A binder for this site on a gammaproteobacterial RelE/StbE family mRNA interferase toxin had to cover nonpolar side chains interspersed with charged ones, across helices and an adjoining strand. Burying such a surface strips water from polar groups, which then need new partners. The binder was a nanobody. None of its variants was made or assayed, and all structures and binding effects are predictions.

Target sequence: MRVRWLALALRDLEGITDYIAQDSPGAALRMADRIELCVQGLERHPEQGRAGRVSSTRELVVTSTPYLVVYRLNTQSVDILRVLHGAQQWPPGGS

Starting nanobody: EVQLVESGGGVVQPGGSLRLSCVASRIISDLLWMAWYRQTPGNQRDWLATILGRRLIAYADSVKGRFTVSRDNAKNTVYLQMNSLRPEDTALYYCRDKTDNYWGQGTLVTVSS

A model of the two together, with the target as the first chain:
Amino acid sequence: MRVRWLALALRDLEGITDYIAQDSPGAALRMADRIELCVQGLERHPEQGRAGRVSSTRELVVTSTPYLVVYRLNTQSVDILRVLHGAQQWPPGGS
Amino acid sequence: EVQLVESGGGVVQPGGSLRLSCVASRIISDLLWMAWYRQTPGNQRDWLATILGRRLIAYADSVKGRFTVSRDNAKNTVYLQMNSLRPEDTALYYCRDKTDNYWGQGTLVTVSS
């Protein structure tokens, strides 16, 4: 299945890496690479995440990081919806 | 079917400069996460530079200080400015979209006196 990064997930990734890069561009690059590797694994194993807190979504923890990927399975693609820190509230507003 | 097309390669003398361009055939993720690689025969592709978002720009040690990556979203293009070129920089140069994992076909750079 082809992976697609949706706009909010790209904003999430940019925000994560911008924050880390203020102190360490090397650490930001390593974090981005870990997230990429995790997301690429969904191409072959799209169902490896657990059922998400939001209906019709799935969630996959990025191994050895505090982040998780929220994604959705379509017939032709795996859509990456969000990249969240595990301490962030999801869904917004507690519903 | 995004196509990435590199251009700007050629033959240049040591100490010279080239600017490579990577044009995407349509808009892809605002070119948010792009990288440059190079490859010599018989070797795997070597990472050179990454641009992610507005602030993350990183380089391999071998090119740091000589190469600069940049993005022009109005032209749907990522650039690699290469200065102080050396014979060891001779390679096939590729751009890559890391979000959707597209590769260009490559552009050849030859540094020779």

Residues are numbered sequentially along each chain, without an antibody numbering scheme. Each trial modified the best design so far and was compared with it.

The first trial was T50R/D100G/N101Y. Binder T50 in CDR2 rested on target L29, while in CDR3, D100 grazed the target strand from R2 to W5 and N101 grazed target Q40. The combination was predicted to diminish binding sharply, and no reliable complex emerged. Arginine may have suited the nonpolar L29 poorly, but its effect could not be separated from the others.

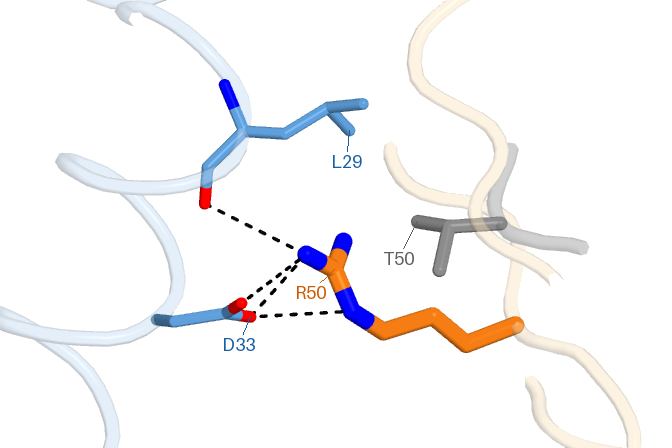
T50R is shown near target L29 and D33, with the old side chain gray, the new one orange and target residues blue. Throughout, dashed lines are the polar contacts of just the one model drawn; the text counts only contacts that most of the models share.

L52P replaced a CDR2 leucine that lay against target L13 and T17. It was predicted to be very harmful, leaving the binding mode uncertain. Proline has less reach than leucine and constrains the backbone, so it probably lost packing or distorted the loop.

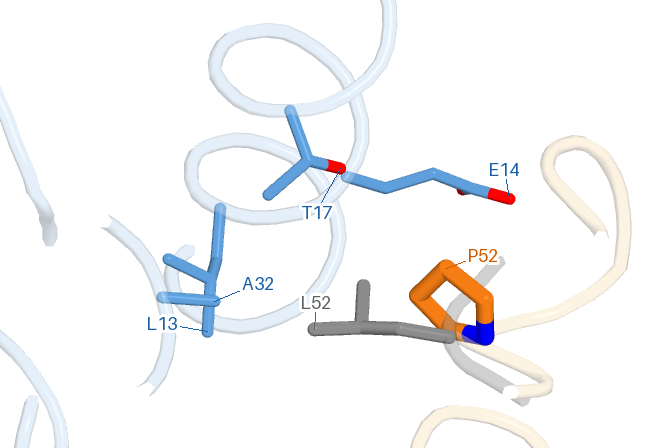
L52P is shown with target L13, E14, T17 and A32.

Next, G53L added a side chain where CDR2 only brushed target E14. A large loss of binding was predicted. The nanobody could not be placed reliably, which suggested too little room for leucine or a loop shape dependent on glycine.

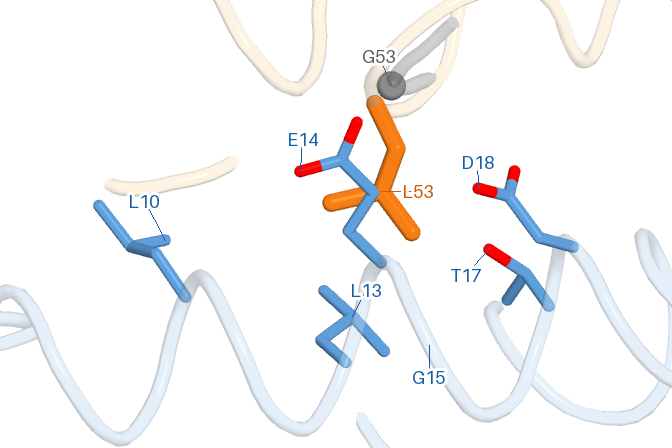
G53L is overlaid on the earlier pose near target E14, G15, T17 and D18.

In S29Y/L52K/Y102H, binder S29 in CDR1 had no consistent partner, L52 touched target L13 and T17, and Y102 in CDR3 hydrogen-bonded to target R2. These replacements were predicted to be strongly harmful and gave no dependable pose. Burying a lysine charge in place of leucine was one plausible cause.

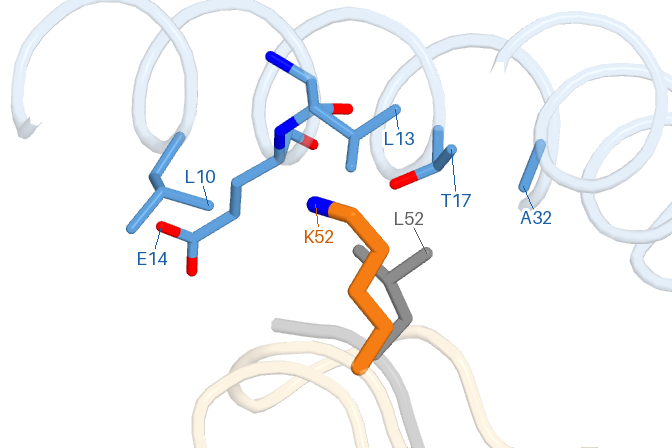
L52K is overlaid on the earlier pose near target L13, E14 and T17.

G53S put a small polar side chain at the glycine beside target E14. This was predicted to diminish binding. Serine contacted E14 and hydrogen-bonded to target D18, but the backbone of binder R54 lost its hydrogen bond to E14. Even a small side chain apparently disturbed the loop.

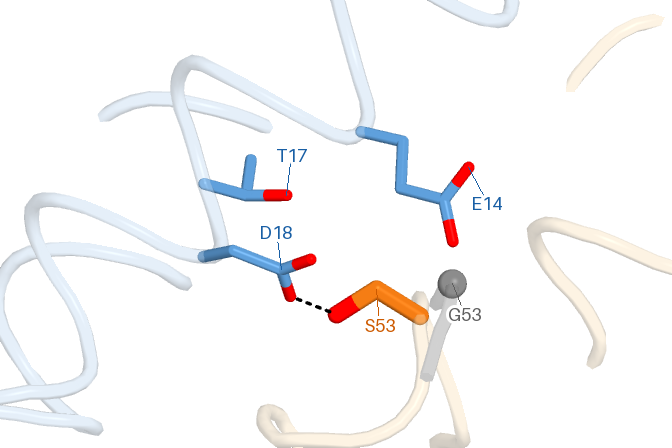
G53S is shown with target E14, T17 and D18.

W33Y changed the CDR1 tryptophan that covered target L13, A32 and E36. The replacement was predicted to boost binding and was carried forward. Tyrosine still met A32 and E36, and it hydrogen-bonded to the side chain and backbone of target D33, a likely source of the gain. Binder L56 reached target A21, and binder D100 bonded to the backbone of target W5. Binder L52 moved from target L13 to L29, which binder W47 and T50 released.

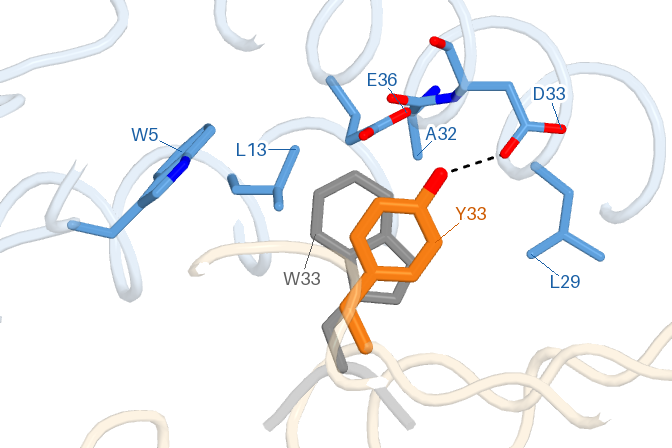
W33Y is shown with target L13, A32, D33 and E36.

L56I/D100G/N101I followed. Binder L56 in CDR2 sat among target T17, A21, P25, A28 and L29. Binder D100 hydrogen-bonded to target R2 and W5, and N101 skimmed target R2, Q40 and E43. Binding was predicted to diminish greatly, with no trustworthy pose. Isoleucine's branching near the backbone may have fitted poorly, and glycine removed a hydrogen-bonding side chain, but neither effect was isolated.

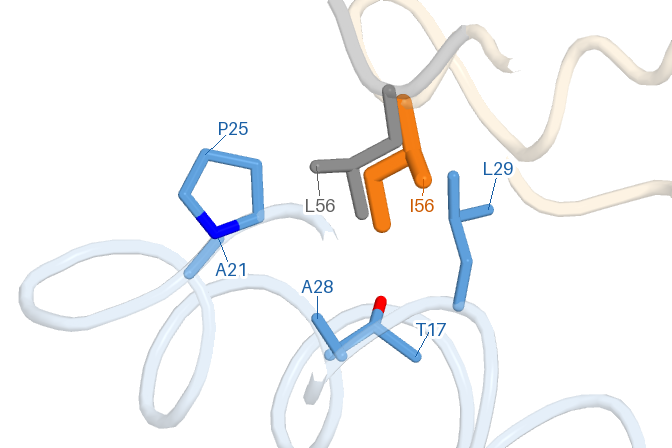
L56I is overlaid on the earlier pose among target T17, A21, P25, A28 and L29.

Y102K replaced a tyrosine that now leaned on target R2, and was predicted to be harmful. Lysine found no lasting contact, and binder D100 lost its bonds to target R2 and W5. Repulsion between lysine and arginine may have loosened CDR3 from the strand.

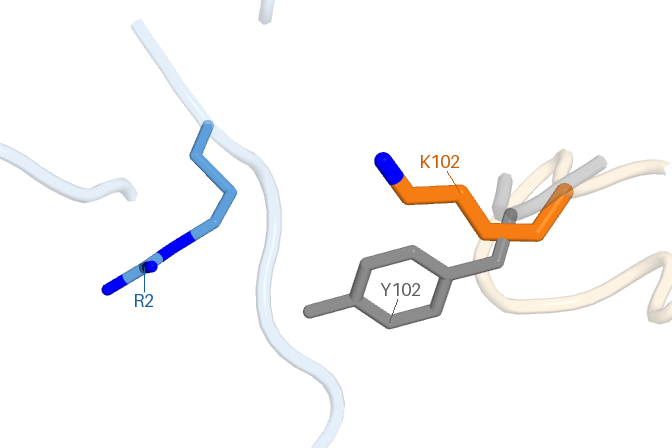
Y102K is shown beside target R2.

L32G/Y33F/L56M altered binder L32, which touched target L10 and E14, along with Y33 at target A32, D33 and E36, and L56 in the patch around target P25. The set was predicted to be severely harmful, and no credible complex formed. Losing the leucine's bulk at position 32, losing the tyrosine hydroxyl or introducing flexible methionine could each have contributed.

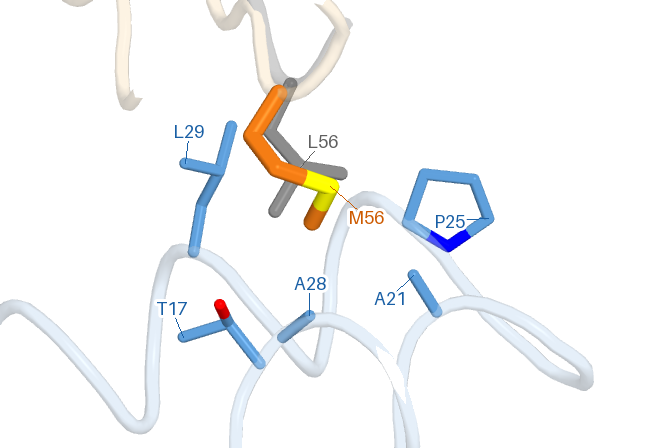
L56M is shown among target T17, A21, P25, A28 and L29.

L32Q/Y33H/I57F changed the same CDR1 pair, plus a CDR2 isoleucine that grazed target L29. It was predicted to diminish binding. Glutamine hydrogen-bonded to the backbone of target L10 and histidine to target E36, while phenylalanine had no regular partner. Despite gains elsewhere, binder L56 left target T17 and A28, and binder R96 lost its salt bridge to E36. The new polar contacts seemingly did not repay these losses.

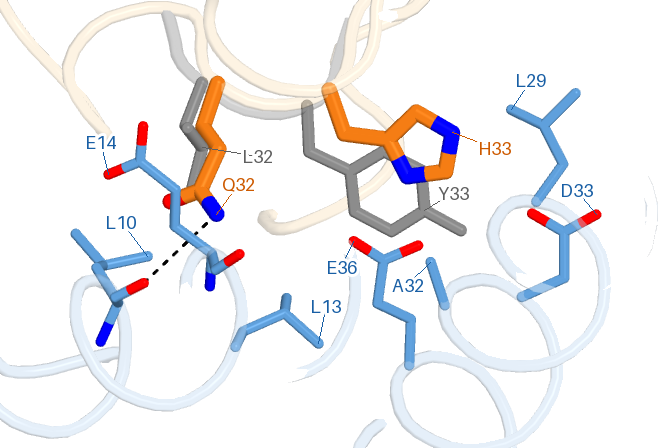
Y33H and L32Q are shown with target L10, E14, D33 and E36.

D100Q replaced an aspartate whose backbone bonded to target R2 and whose side chain bonded to the backbone of target W5. Predicted to be helpful, it joined W33Y in the best design so far. Glutamine kept these bonds and also lay against W5, while binder Y102 regained its hydrogen bond to R2. The longer side chain probably supplied the reach for that packing.

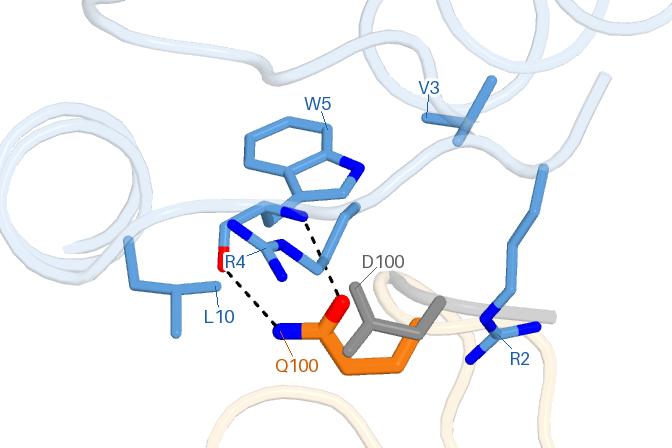
D100Q is shown with target R2, V3, R4, W5 and L10.

K98R exchanged the CDR3 lysine paired with target D33 for another cation. It was predicted to be harmless, leaving binding about unchanged, and was not kept. Arginine bridged to target D33 and E36, and binder D30 paired with target R11. The contacts did not explain why these additions brought no benefit.

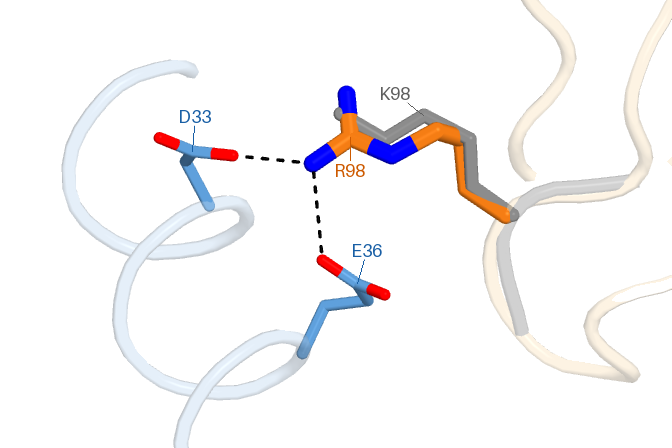
K98R is shown with target D33 and E36.

Q100N shortened the glutamine that engaged target R2 and W5. Binding was predicted to diminish. Asparagine preserved the position's hydrogen bonds but lost the packing against W5, and binder Y102 lost its bond to R2. Glutamine's advantage therefore seemed to depend on length, since a neutral amide alone did not reproduce it.

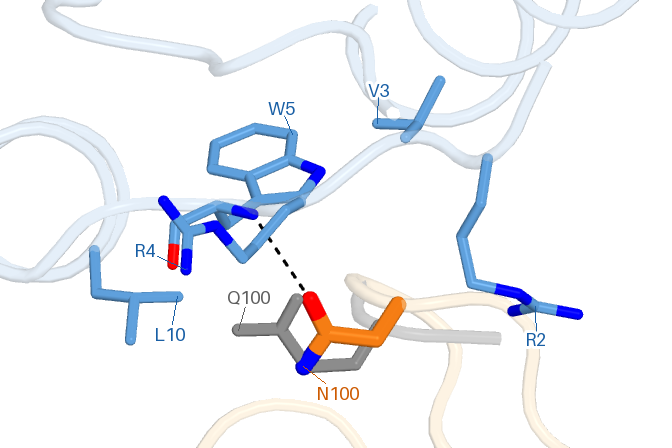
Q100N is shown with target R2, V3, R4, W5 and L10.

In I57R/R96L/T99H, binder I57 brushed target L29 and R96 formed a salt bridge with target E36. Binder T99 touched target W5 and L10 and bonded through its backbone to W5. The trial was predicted to be very harmful. Histidine kept the packing and bonded to E36 instead of W5, while the new arginine and leucine made no stable contacts. The lost salt bridge and backbone bond may have outweighed gains such as binder R54 pairing with target E14.

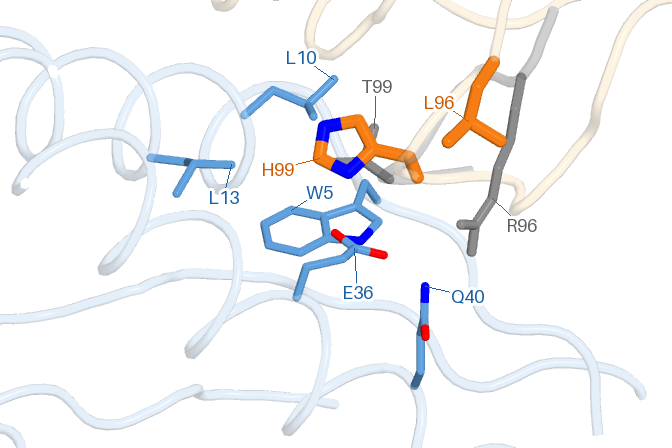
T99H and R96L are shown with target W5, L10, E36 and Q40.

T99I changed only that threonine against target W5 and L10, and was predicted to diminish binding. Isoleucine retained the packing but lost the backbone bond to W5. Binder Q100 lost its bond to target R2, and binder Y33 loosened from target D33 and E36. A bulkier residue probably displaced CDR3 from the strand.

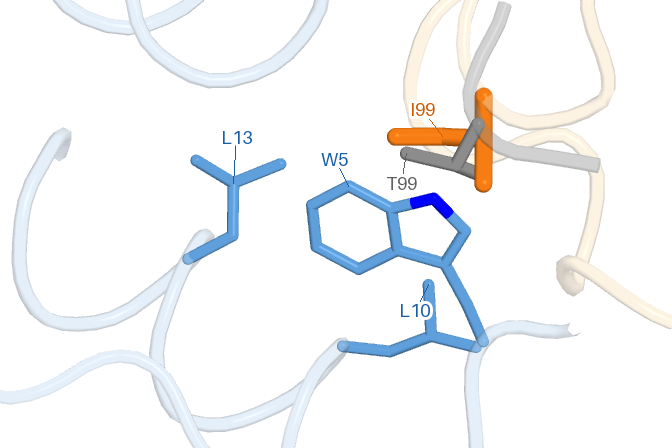
T99I is shown with target W5, L10 and L13.

S29Y/Y33W/A58G restored tryptophan where tyrosine had bonded to target D33. It also changed binder S29, which lacked a regular contact, and A58 in CDR2, which skimmed target L29. Together these were predicted to boost binding, and all were retained. Tryptophan covered target L13, A32, D33 and E36, and binder D30 paired with target R11, although binder Y102 lost its bond to target R2. Binder Y29 and G58 added no contacts. Since tyrosine had earlier outperformed tryptophan, they may have helped by reshaping the loops, but no single replacement could be credited.

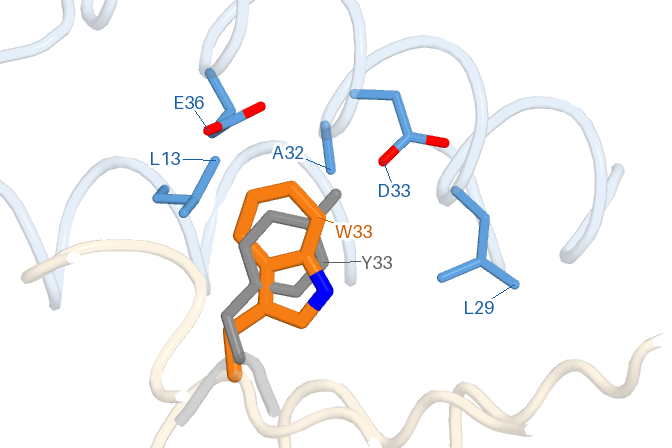
Y33W is shown with target L13, A32, D33 and E36.

D30S/G53Q/L56D replaced the CDR1 aspartate at target L10 and R11, the glycine near target E14, and the leucine in the patch around target P25. It was predicted to diminish binding greatly. Serine and the new aspartate made no persistent contacts, glutamine met E14, and the nanobody shifted, breaking the backbone bond from binder T99 to target W5. A charge facing the nonpolar patch was a likely contributor, alongside the lost salt bridge and glycine.

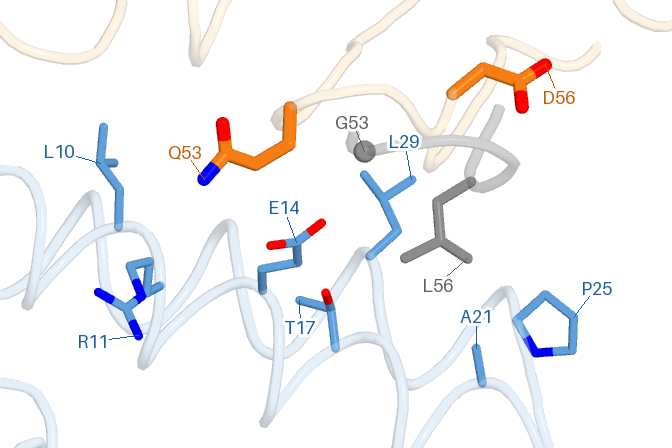
L56D and G53Q are shown with target E14, T17, A21, P25 and L29.

L52F enlarged the leucine lying against target T17 and L29. The replacement was predicted to be harmful. Phenylalanine touched target L13, E14 and T17, and binder Y29 reached target W5, A7 and L10. However, binder D30 left target L10 and R11, and binder W33 left target D33, suggesting that the ring pushed CDR1 into a less favorable position.

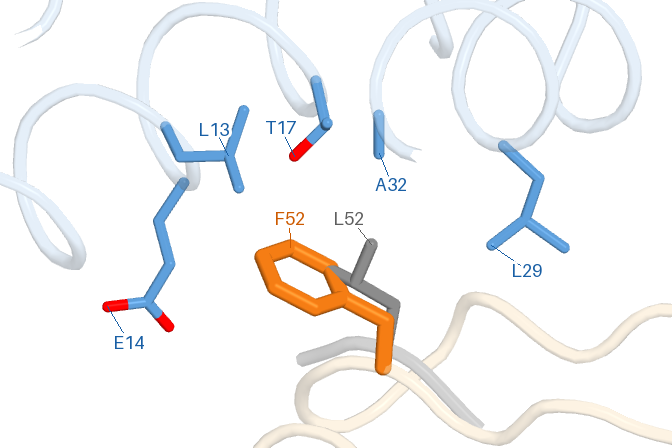
L52F is shown with target L13, E14, T17, L29 and A32.

The best design overall carried S29Y/A58G/D100Q, with position 33 back at tryptophan. Its interface was modelled with confidence, and it was predicted to bind far better than the starting nanobody.

Final sequence: EVQLVESGGGVVQPGGSLRLSCVASRIIYDLLWMAWYRQTPGNQRDWLATILGRRLIGYADSVKGRFTVSRDNAKNTVYLQMNSLRPEDTALYYCRDKTQNYWGQGTLVTVSS

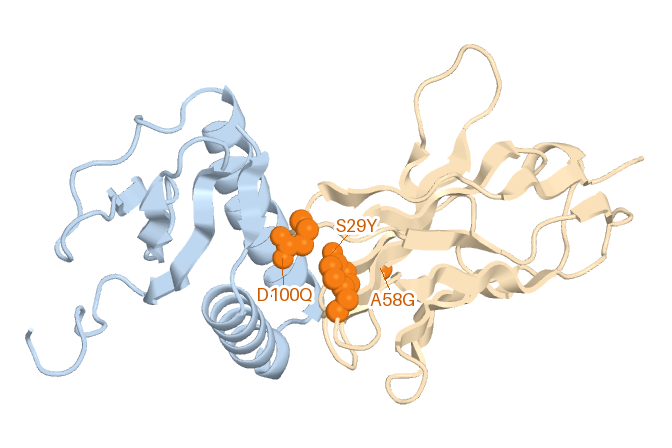
The final complex is shown with the target pale blue, the binder pale orange and the side chains differing from the start as orange spheres.

The predictions favored a nonpolar center on the target helices: binder L32 against target L10 and E14, L52 against target T17 and L29, and L56 in the patch around target P25. Binder position 33 suited a large aromatic residue, tyrosine in the starting context or tryptophan alongside Y29 and G58. Around this center, binder D30, R96 and K98 complemented the charges of target R11, E36 and D33, respectively. At target W5, the predictions preferred a compact T99 that kept its backbone hydrogen bond and a Q100 long enough both to bond and to pack. They disfavored side chains at binder G53, proline or phenylalanine at 52, extra bulk at 99, a shorter amide at 100 and lysine at 102. Charges at binder positions 50, 52 and 56 also looked unfavorable, although that evidence came only from combined replacements.